A binder to this site on the DUF3892 domain-containing protein from Enterobacteriaceae has to satisfy opposite charges and a greasy surface at once. The target presents the basic pair Arg44 and Arg45, the acidic Asp69 and Asp72, and a spread of aromatic and aliphatic residues that includes Tyr43, Ile67, Ile68, Pro70, Tyr75 and Trp83. Covering these displaces water, so any polar group that gets buried needs a new partner.

Target sequence: MSTYYVYAVHYDSTHSHIEQLKVAQNGCSFIYWSRQEVVNRIYRRTDEFITAVATGNGNYERGALVIIDPVDGIYYLKTVADWTTRDNLGSLPEY

Starting antibody Fv, heavy and light variable domains: VH: EVQLQQSGPELVKPGASVKMSCKASGYTFTDDYVHWVKQKPGQGLEWIGYIDPEDGSTKYNEKFKGKATLTSDKSSSTAYMELSSLTSEDSAVYYCARDYFFAYWGQGTLVTVSA VL: DIVMTQSPATLSVTPGDRVSLSCRASQSVEIWVHWYRQKSHESPRLLIKYPRLLNSGIPSRFSGSGSGSDFTLSINSVEPEDVGVYYCQNDDPDYWTFGSGTKLEIK

Predicted complex (target, then binder):
Amino acid sequence: MSTYYVYAVHYDSTHSHIEQLKVAQNGCSFIYWSRQEVVNRIYRRTDEFITAVATGNGNYERGALVIIDPVDGIYYLKTVADWTTRDNLGSLPEY
Amino acid sequence: EVQLQQSGPELVKPGASVKMSCKASGYTFTDDYVHWVKQKPGQGLEWIGYIDPEDGSTKYNEKFKGKATLTSDKSSSTAYMELSSLTSEDSAVYYCARDYFFAYWGQGTLVTVSA
Amino acid sequence: DIVMTQSPATLSVTPGDRVSLSCRASQSVEIWVHWYRQKSHESPRLLIKYPRLLNSGIPSRFSGSGSGSDFTLSINSVEPEDVGVYYCQNDDPDYWTFGSGTKLEIK
């Protein structure tokens, strides 16, 4: 199982759903994965995803574990600390 | 709305086989595994296995290898389970369930094996 | 092989009682535990996703807690409609395991 950190998210035009996530393994180049790619990797538990919390000065700390939450046939991305029914990866930057 | 509609009850003789169906609607059938669960009368839930409708791959509880065979048909959004060499121990309700959290279950198929 | 052990096996209660149902895994399963209720002659219904996330449409009288190997489902005021068998379940990528079940009944 590989660990990826989530640095930023891109929402759809209505700001209703995450469409793409900016991720990287520690010390590696960024990858831009679709929602579905991230959902599939979490679902199969081939990878884990953790939010990267900016601390200033270009540094990051380990944030929260990203989980999937199936509601009415849709998988939402959220953190274990977040009990909403919508996509919510905290205060991650948007692009 | 997500639904899993299972085939009707089966009364079968020992040694025979039975094939039941689970028709999915309200979601993209190939996005999730379909699981099968056995429940004997008055007893708990026992996981049989799953099928990935996308590529037909399966995983079985060791206890059910050789007993259960899982297949699916993308064009009809239907998953199937066949039980072979039936004995009275196979008399149970069999559920299909959509993967991850088992949030959506079929209504169950009652199989009665009677000499 | 993970075993999910539930206690008590049967719990007889009066409407309005606060109850707690226990689920213990034979080894740590972190947060990968879910809860279901099965009413007589019905398929199981998902109540709680992960240790404490209520499924859509589940009343707030239900709550869950725990992590690792010990998990609890609580009902803060039991209603007659809550009768049924409660199952915890470990969600492992290669194998799913249901708990032994707790039957909740009205005196």

All structures and binding effects described here were predicted by computation, and none is an experimental finding. Residues are numbered sequentially along each chain, not by an antibody convention.

In the starting model, the heavy chain engaged the target's Tyr43, Arg44, Pro70 and Tyr75, while the light chain covered its Arg45, Ile67 to Asp69, and Trp83. Each design was built on and compared with the best one so far, called the reference.

## Design 1: heavy 99, light 50 and 53

Heavy Asp99 to Pro, light Tyr50 to Phe and light Leu53 to Ser were together predicted to weaken binding. In the reference, heavy Asp99 in CDR-H3 hydrogen-bonded to target Tyr43. In CDR-L2, light Tyr50 lay against target Ile67 and hydrogen-bonded to the backbone of Ile68, while light Leu53 rested on target Asp69 and Trp83.

The variant could not be placed reliably, so its contacts were unknown. Proline constrains a loop, phenylalanine lacks tyrosine's hydroxyl, and serine offers little nonpolar surface; any of these could have mattered.

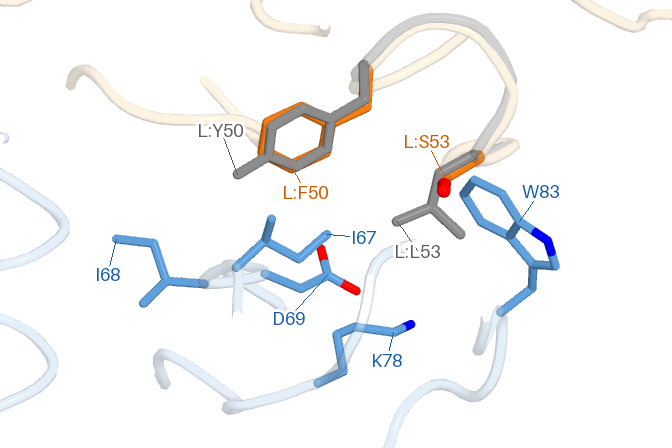
Light Tyr50 to Phe and Leu53 to Ser, laid onto the reference pose near target Ile67, Ile68, Asp69 and Trp83, with old side chains gray, new ones orange and target residues blue. Here and below, any dashes link polar atoms that lie close in one sampled model; the text goes by what most predictions agree on, which may be fewer bonds.

## Design 2: heavy 101, light 50

Pairing heavy Phe101 to Leu with light Tyr50 to Leu was predicted to weaken binding. Heavy Phe101 had leaned on target Pro70 from CDR-H3, and no dependable pose showed what replaced that contact. Both substitutions preserved hydrophobicity but removed a flat ring, and leucine also cannot hydrogen-bond through its side chain as light Tyr50 could. Their effects could not be separated.

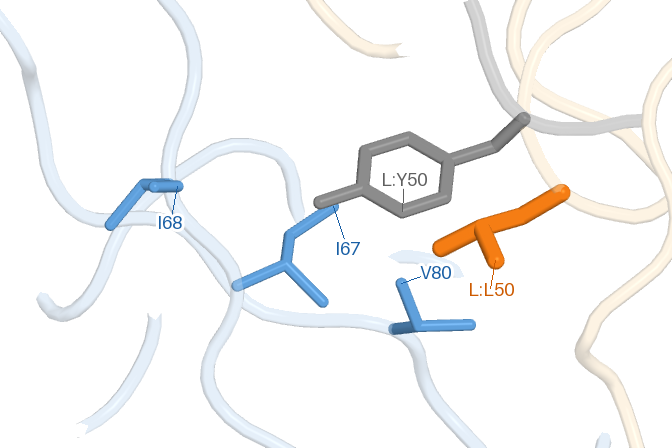
Light Tyr50 to Leu beside target Ile67, Ile68 and Val80.

## Design 3: heavy 33, light 32 and 50

Weaker binding was predicted for heavy Tyr33 to Glu, light Trp32 to Tyr and light Tyr50 to Leu. Heavy Tyr33 in CDR-H1 had packed against and hydrogen-bonded to target Arg44, and light Trp32 in CDR-L1 had covered target Arg45. Glutamate near an arginine looks attractive, but it sacrifices the ring's packing surface. With light Tyr50 also gone and the pose uncertain, no single cause could be assigned.

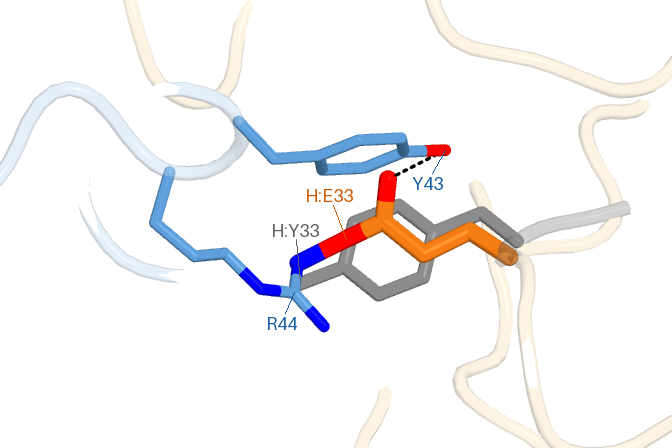
Heavy Tyr33 to Glu beside target Tyr43 and Arg44.

## Design 4: heavy 32, 100 and 101

Heavy Asp32 to Glu, Tyr100 to Arg and Phe101 to Val were jointly predicted to strengthen binding, and this design became the reference. In CDR-H1, Asp32 had hydrogen-bonded to target Tyr75, whereas the longer Glu32 reached both Tyr75 and Tyr43. Heavy Tyr100 had packed against target Tyr43, Ile68, Pro70 and Tyr75. Arg100 instead hydrogen-bonded to the Tyr43 backbone and lay along Tyr43 and Arg45, despite sharing the latter's charge. Heavy Val101 kept the contact with target Pro70.

Elsewhere, light Lys49 gained packing and a backbone hydrogen bond at target Pro70, light Ile31 met target Val80, and heavy Tyr33 lost its hydrogen bond to target Arg44. The interface seems to have resettled, and the credit belonged to the three substitutions as a set.

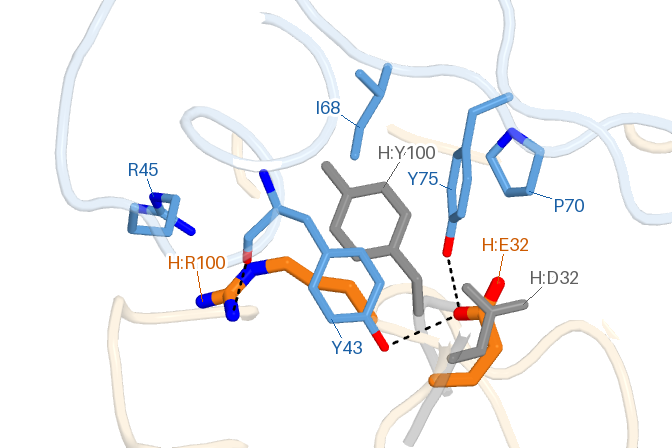
Heavy Tyr100 to Arg and Asp32 to Glu among target Tyr43, Arg45, Ile68, Pro70 and Tyr75.

## Design 5: light 50

On its own, light Tyr50 to Lys was predicted to weaken binding sharply. No trustworthy pose remained to compare with the tyrosine's hold on target Ile67 and the Ile68 backbone. Although target Asp69 lay nearby, a flexible, charged chain was probably a poor substitute for a ring that both packed and hydrogen-bonded.

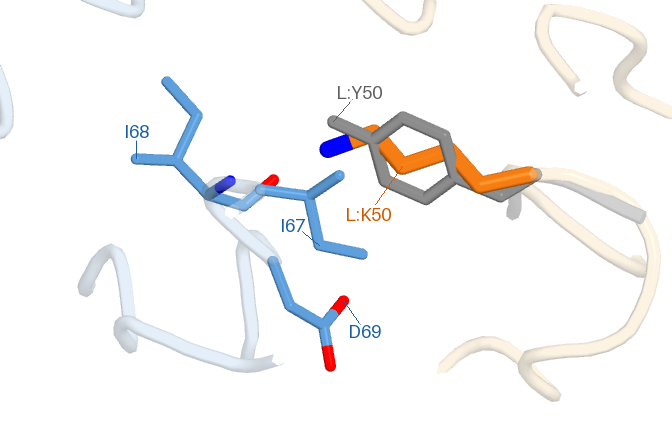
Light Tyr50 to Lys, laid onto the reference pose by target Ile67, Ile68 and Asp69.

## Design 6: heavy 52 and 104

Heavy Asp52 to Glu with heavy Tyr104 to Ile left predicted binding about the same, and neither was kept. In CDR-H2, Glu52 preserved the salt bridge to target Arg44, suggesting that either acid's length would serve. Heavy Tyr104 had only grazed target Asp72 and Gly73, so little was lost when Ile104 made no lasting contact. Heavy Asp99 picked up packing against target Tyr75.

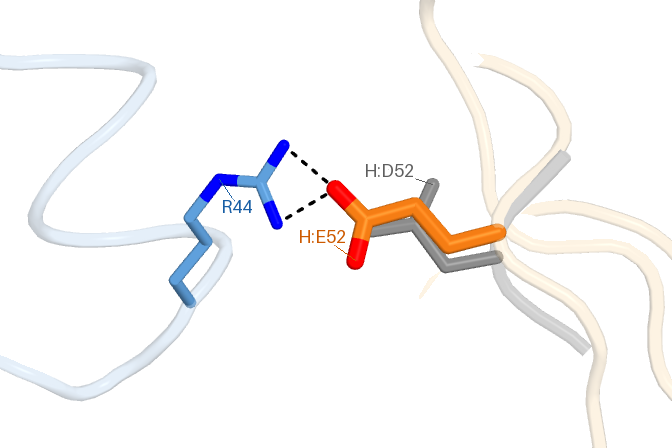
Heavy Asp52 to Glu opposite target Arg44.

## Design 7: light 49

Light Lys49 to Ser was predicted to weaken binding greatly. Though a framework residue, this lysine had formed a salt bridge with target Asp69, hydrogen-bonded to the backbone of Pro70 and packed against that proline. The variant's placement was uncertain, but serine is neutral and presumably too short to do the same work.

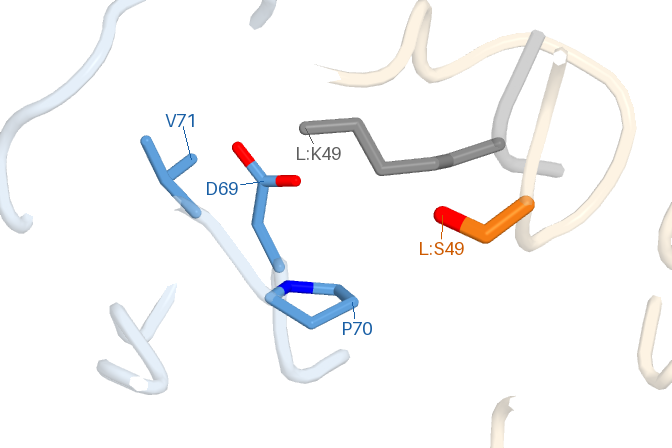
Light Lys49 to Ser near target Asp69, Pro70 and Val71.

## Design 8: light 49 and 50

Combining light Lys49 to Tyr with light Tyr50 to Leu was predicted to weaken binding severely. The model could not settle on a pose. A tyrosine at light 49 would supply bulk and a hydroxyl, but no charge for target Asp69. Replacing its neighbor as well disturbed the recognition of the whole target stretch from Ile67 to Pro70.

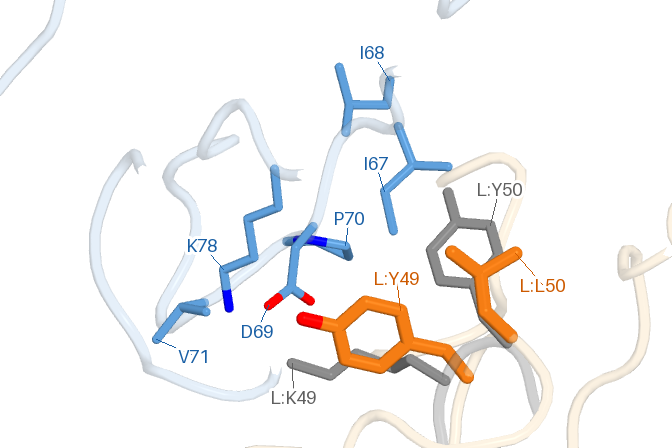
Light Lys49 to Tyr and Tyr50 to Leu, laid onto the reference pose along target Ile67 to Val71.

## Design 9: light 49

Much weaker binding was predicted for light Lys49 to Ile, again without a reliable pose. Isoleucine might pack against target Pro70, but it can neither pair with Asp69 nor donate a side-chain hydrogen bond. Small polar, aromatic and aliphatic replacements had now all fared badly, which pointed to lysine's combination of reach and positive charge.

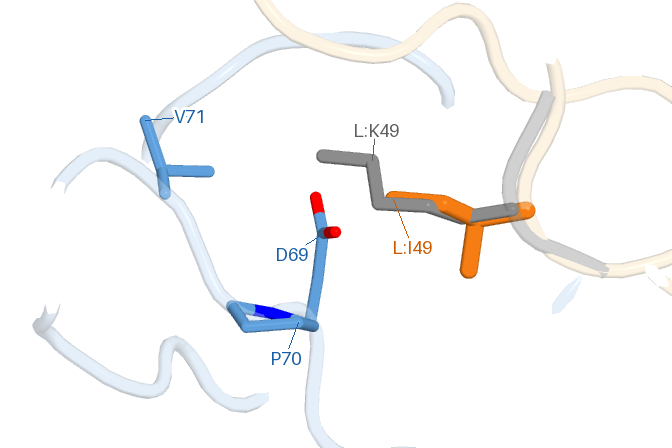
Light Lys49 to Ile, laid onto the reference pose near target Asp69, Pro70 and Val71.

## Design 10: heavy 32 and 52

Heavy Glu32 to Ser and heavy Asp52 to Lys were predicted to weaken binding by a wide margin. The new contacts could not be established. Serine probably fell short of target Tyr43 and Tyr75, which Glu32 had bridged, while lysine would put a positive charge where target Arg44 had found an acid. Either could account for the loss.

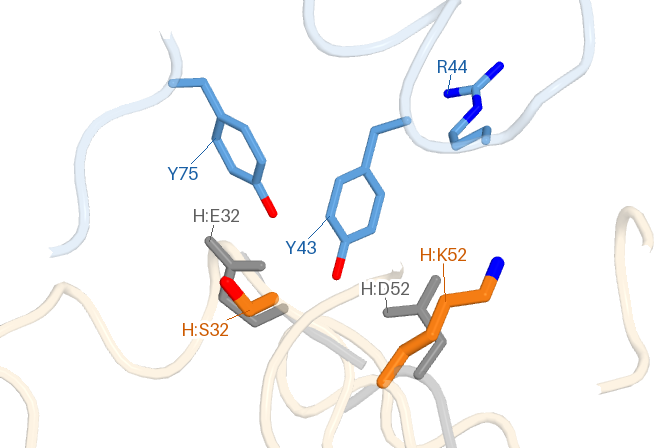
Heavy Glu32 to Ser and Asp52 to Lys with target Tyr43, Arg44 and Tyr75.

## Design 11: heavy 103, light 32

Heavy Ala103 to Glu and light Trp32 to Tyr were predicted to strengthen binding, and both passed into the new reference. Ala103 in CDR-H3 had made no stable contact. Glu103 packed against target Pro70 and Asp72 and hydrogen-bonded to the backbone of Asp72 and Gly73. Backbone NH groups can accommodate a carboxylate, which may have offset the like charge of Asp72.

Light Tyr32 covered target Arg45 and Leu65 just as tryptophan had. The new contacts made heavy Glu103 the likelier contributor, though neither substitution was tested alone.

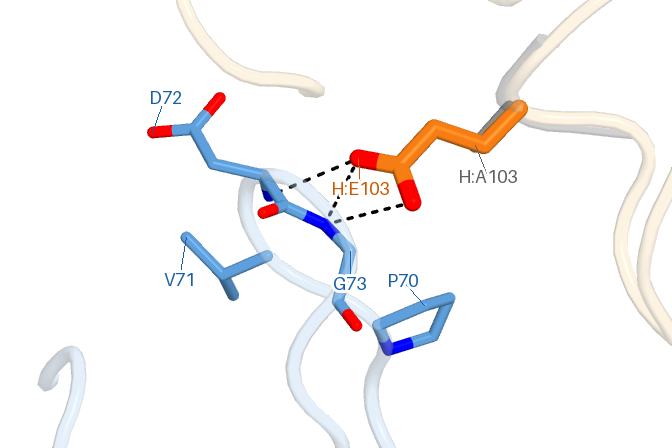
Heavy Ala103 to Glu against target Pro70, Val71, Asp72 and Gly73.

## Design 12: light 52

Light Arg52 to Gln made no appreciable difference to predicted binding and was not adopted. Both side chains rested on target Trp83 from CDR-L2, so this contact apparently did not depend on a positive charge.

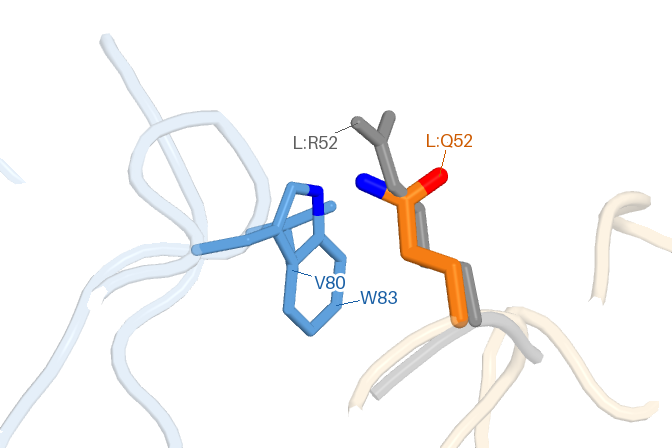
Light Arg52 to Gln near target Val80 and Trp83.

## Design 13: light 50

Light Tyr50 to Lys, now made on the newer reference, was predicted to weaken binding drastically. Once more the pose was unresolved. The gains from design 11 evidently could not make up for replacing the tyrosine at target Ile67 and Ile68.

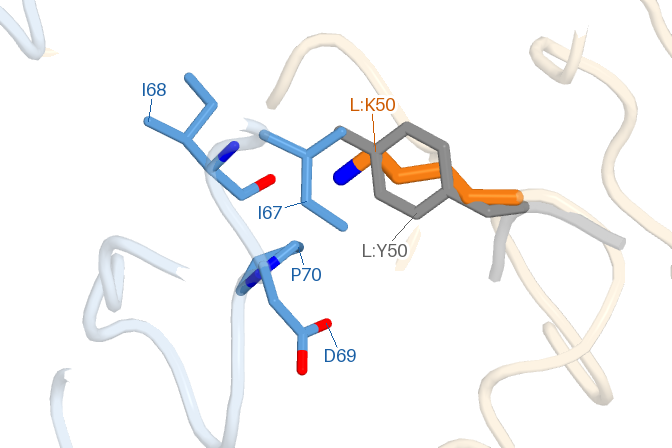
Light Tyr50 to Lys, laid onto the reference pose beside target Ile67 to Pro70.

## Design 14: heavy 99

Heavy Asp99 to Gly was predicted to strengthen binding substantially, making this design the reference. Asp99 had by then been hydrogen-bonded to target Tyr75, whereas Gly99 only brushed Tyr43 and Tyr75. The new contacts arose elsewhere: heavy Glu32 packed against target Tyr75, the heavy Arg100 backbone hydrogen-bonded to target Tyr43, and light Arg52 bonded to the backbone of target Ala81.

Glycine may have freed space and let CDR-H3 adjust, while removing a charge that was costly to bury. The rigid proline in design 1 would not have offered that freedom, though other substitutions clouded that comparison.

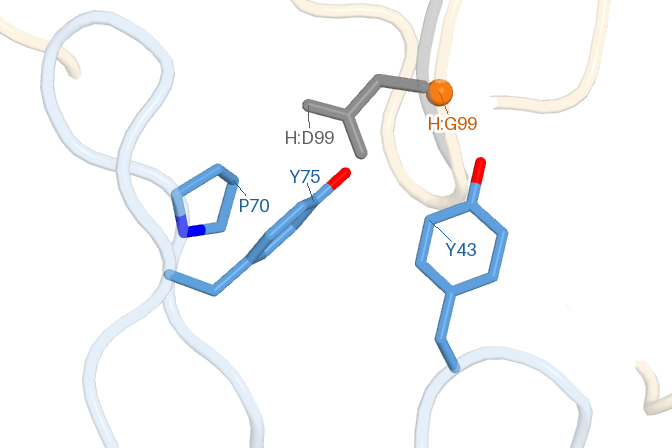
Heavy Asp99 to Gly near target Tyr43, Pro70 and Tyr75.

## Design 15: light 52 and 55

Predicted binding was essentially unchanged by light Arg52 to Asn with light Asn55 to Thr, so the reference stood. Light Asn52 gave up arginine's contacts with target Ala81 and Trp83 and merely skimmed Val80. Light Thr55 lost a faint contact with target Pro70, and light Ser56 lost its hydrogen bond to target Asp72. A new bond from the heavy Arg100 backbone to target Tyr75 may have compensated, but the contacts did not fully explain the result.

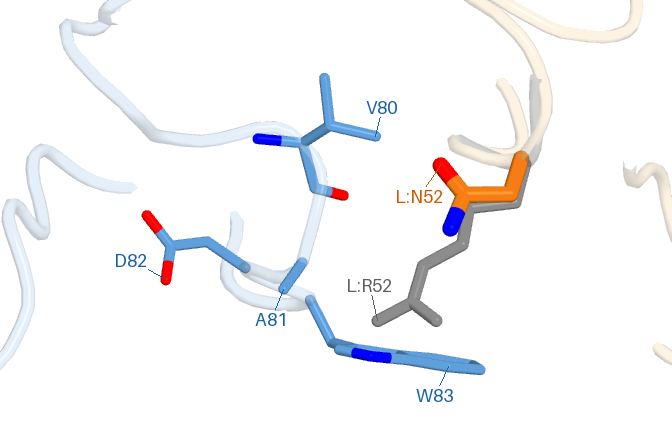
Light Arg52 to Asn beside target Val80, Ala81, Asp82 and Trp83.

## What the target asks of a binder

The best was design 14, with a confidently modelled interface and far stronger predicted binding than the start. It carried heavy Glu32, Gly99, Arg100, Val101 and Glu103, and light Tyr32.

Final sequences: VH: EVQLQQSGPELVKPGASVKMSCKASGYTFTDEYVHWVKQKPGQGLEWIGYIDPEDGSTKYNEKFKGKATLTSDKSSSTAYMELSSLTSEDSAVYYCARGRVFEYWGQGTLVTVSA VL: DIVMTQSPATLSVTPGDRVSLSCRASQSVEIYVHWYRQKSHESPRLLIKYPRLLNSGIPSRFSGSGSGSDFTLSINSVEPEDVGVYYCQNDDPDYWTFGSGTKLEIK

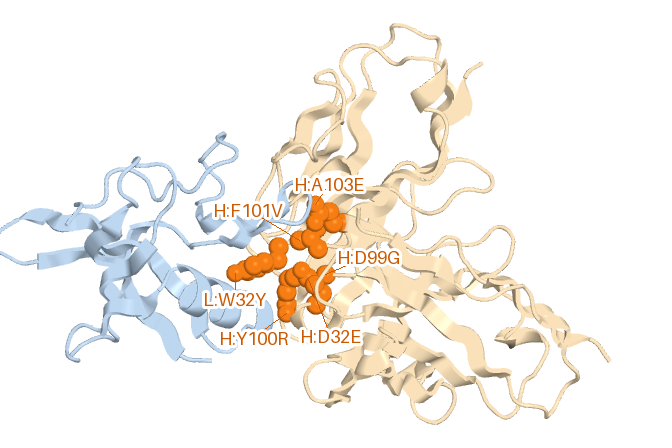
The final complex, with the target pale blue, the binder pale orange and side chains that differ from the start as orange spheres.

The predictions most clearly favored keeping lysine at light 49 for target Asp69 and Pro70, and tyrosine at light 50 for target Ile67 and the Ile68 backbone. They also favored glycine over aspartate at heavy 99, even at the cost of a hydrogen bond.

With less direct evidence, they supported an acid at heavy 52 facing target Arg44, and glutamates at heavy 32 and 103 to reach the target's two tyrosines and its Asp72–Gly73 backbone. Heavy Arg100 and Val101 suited target Tyr43 and Pro70 as part of a set. Target Arg45 was held by an aromatic ring at light 32 and a salt bridge from light Asp91, which was never varied. Light 52 and 55 and heavy 104 appeared tolerant.

The predictions argued against a neutral residue at light 49, lysine at light 50 and, less certainly, a positive charge opposite target Arg44.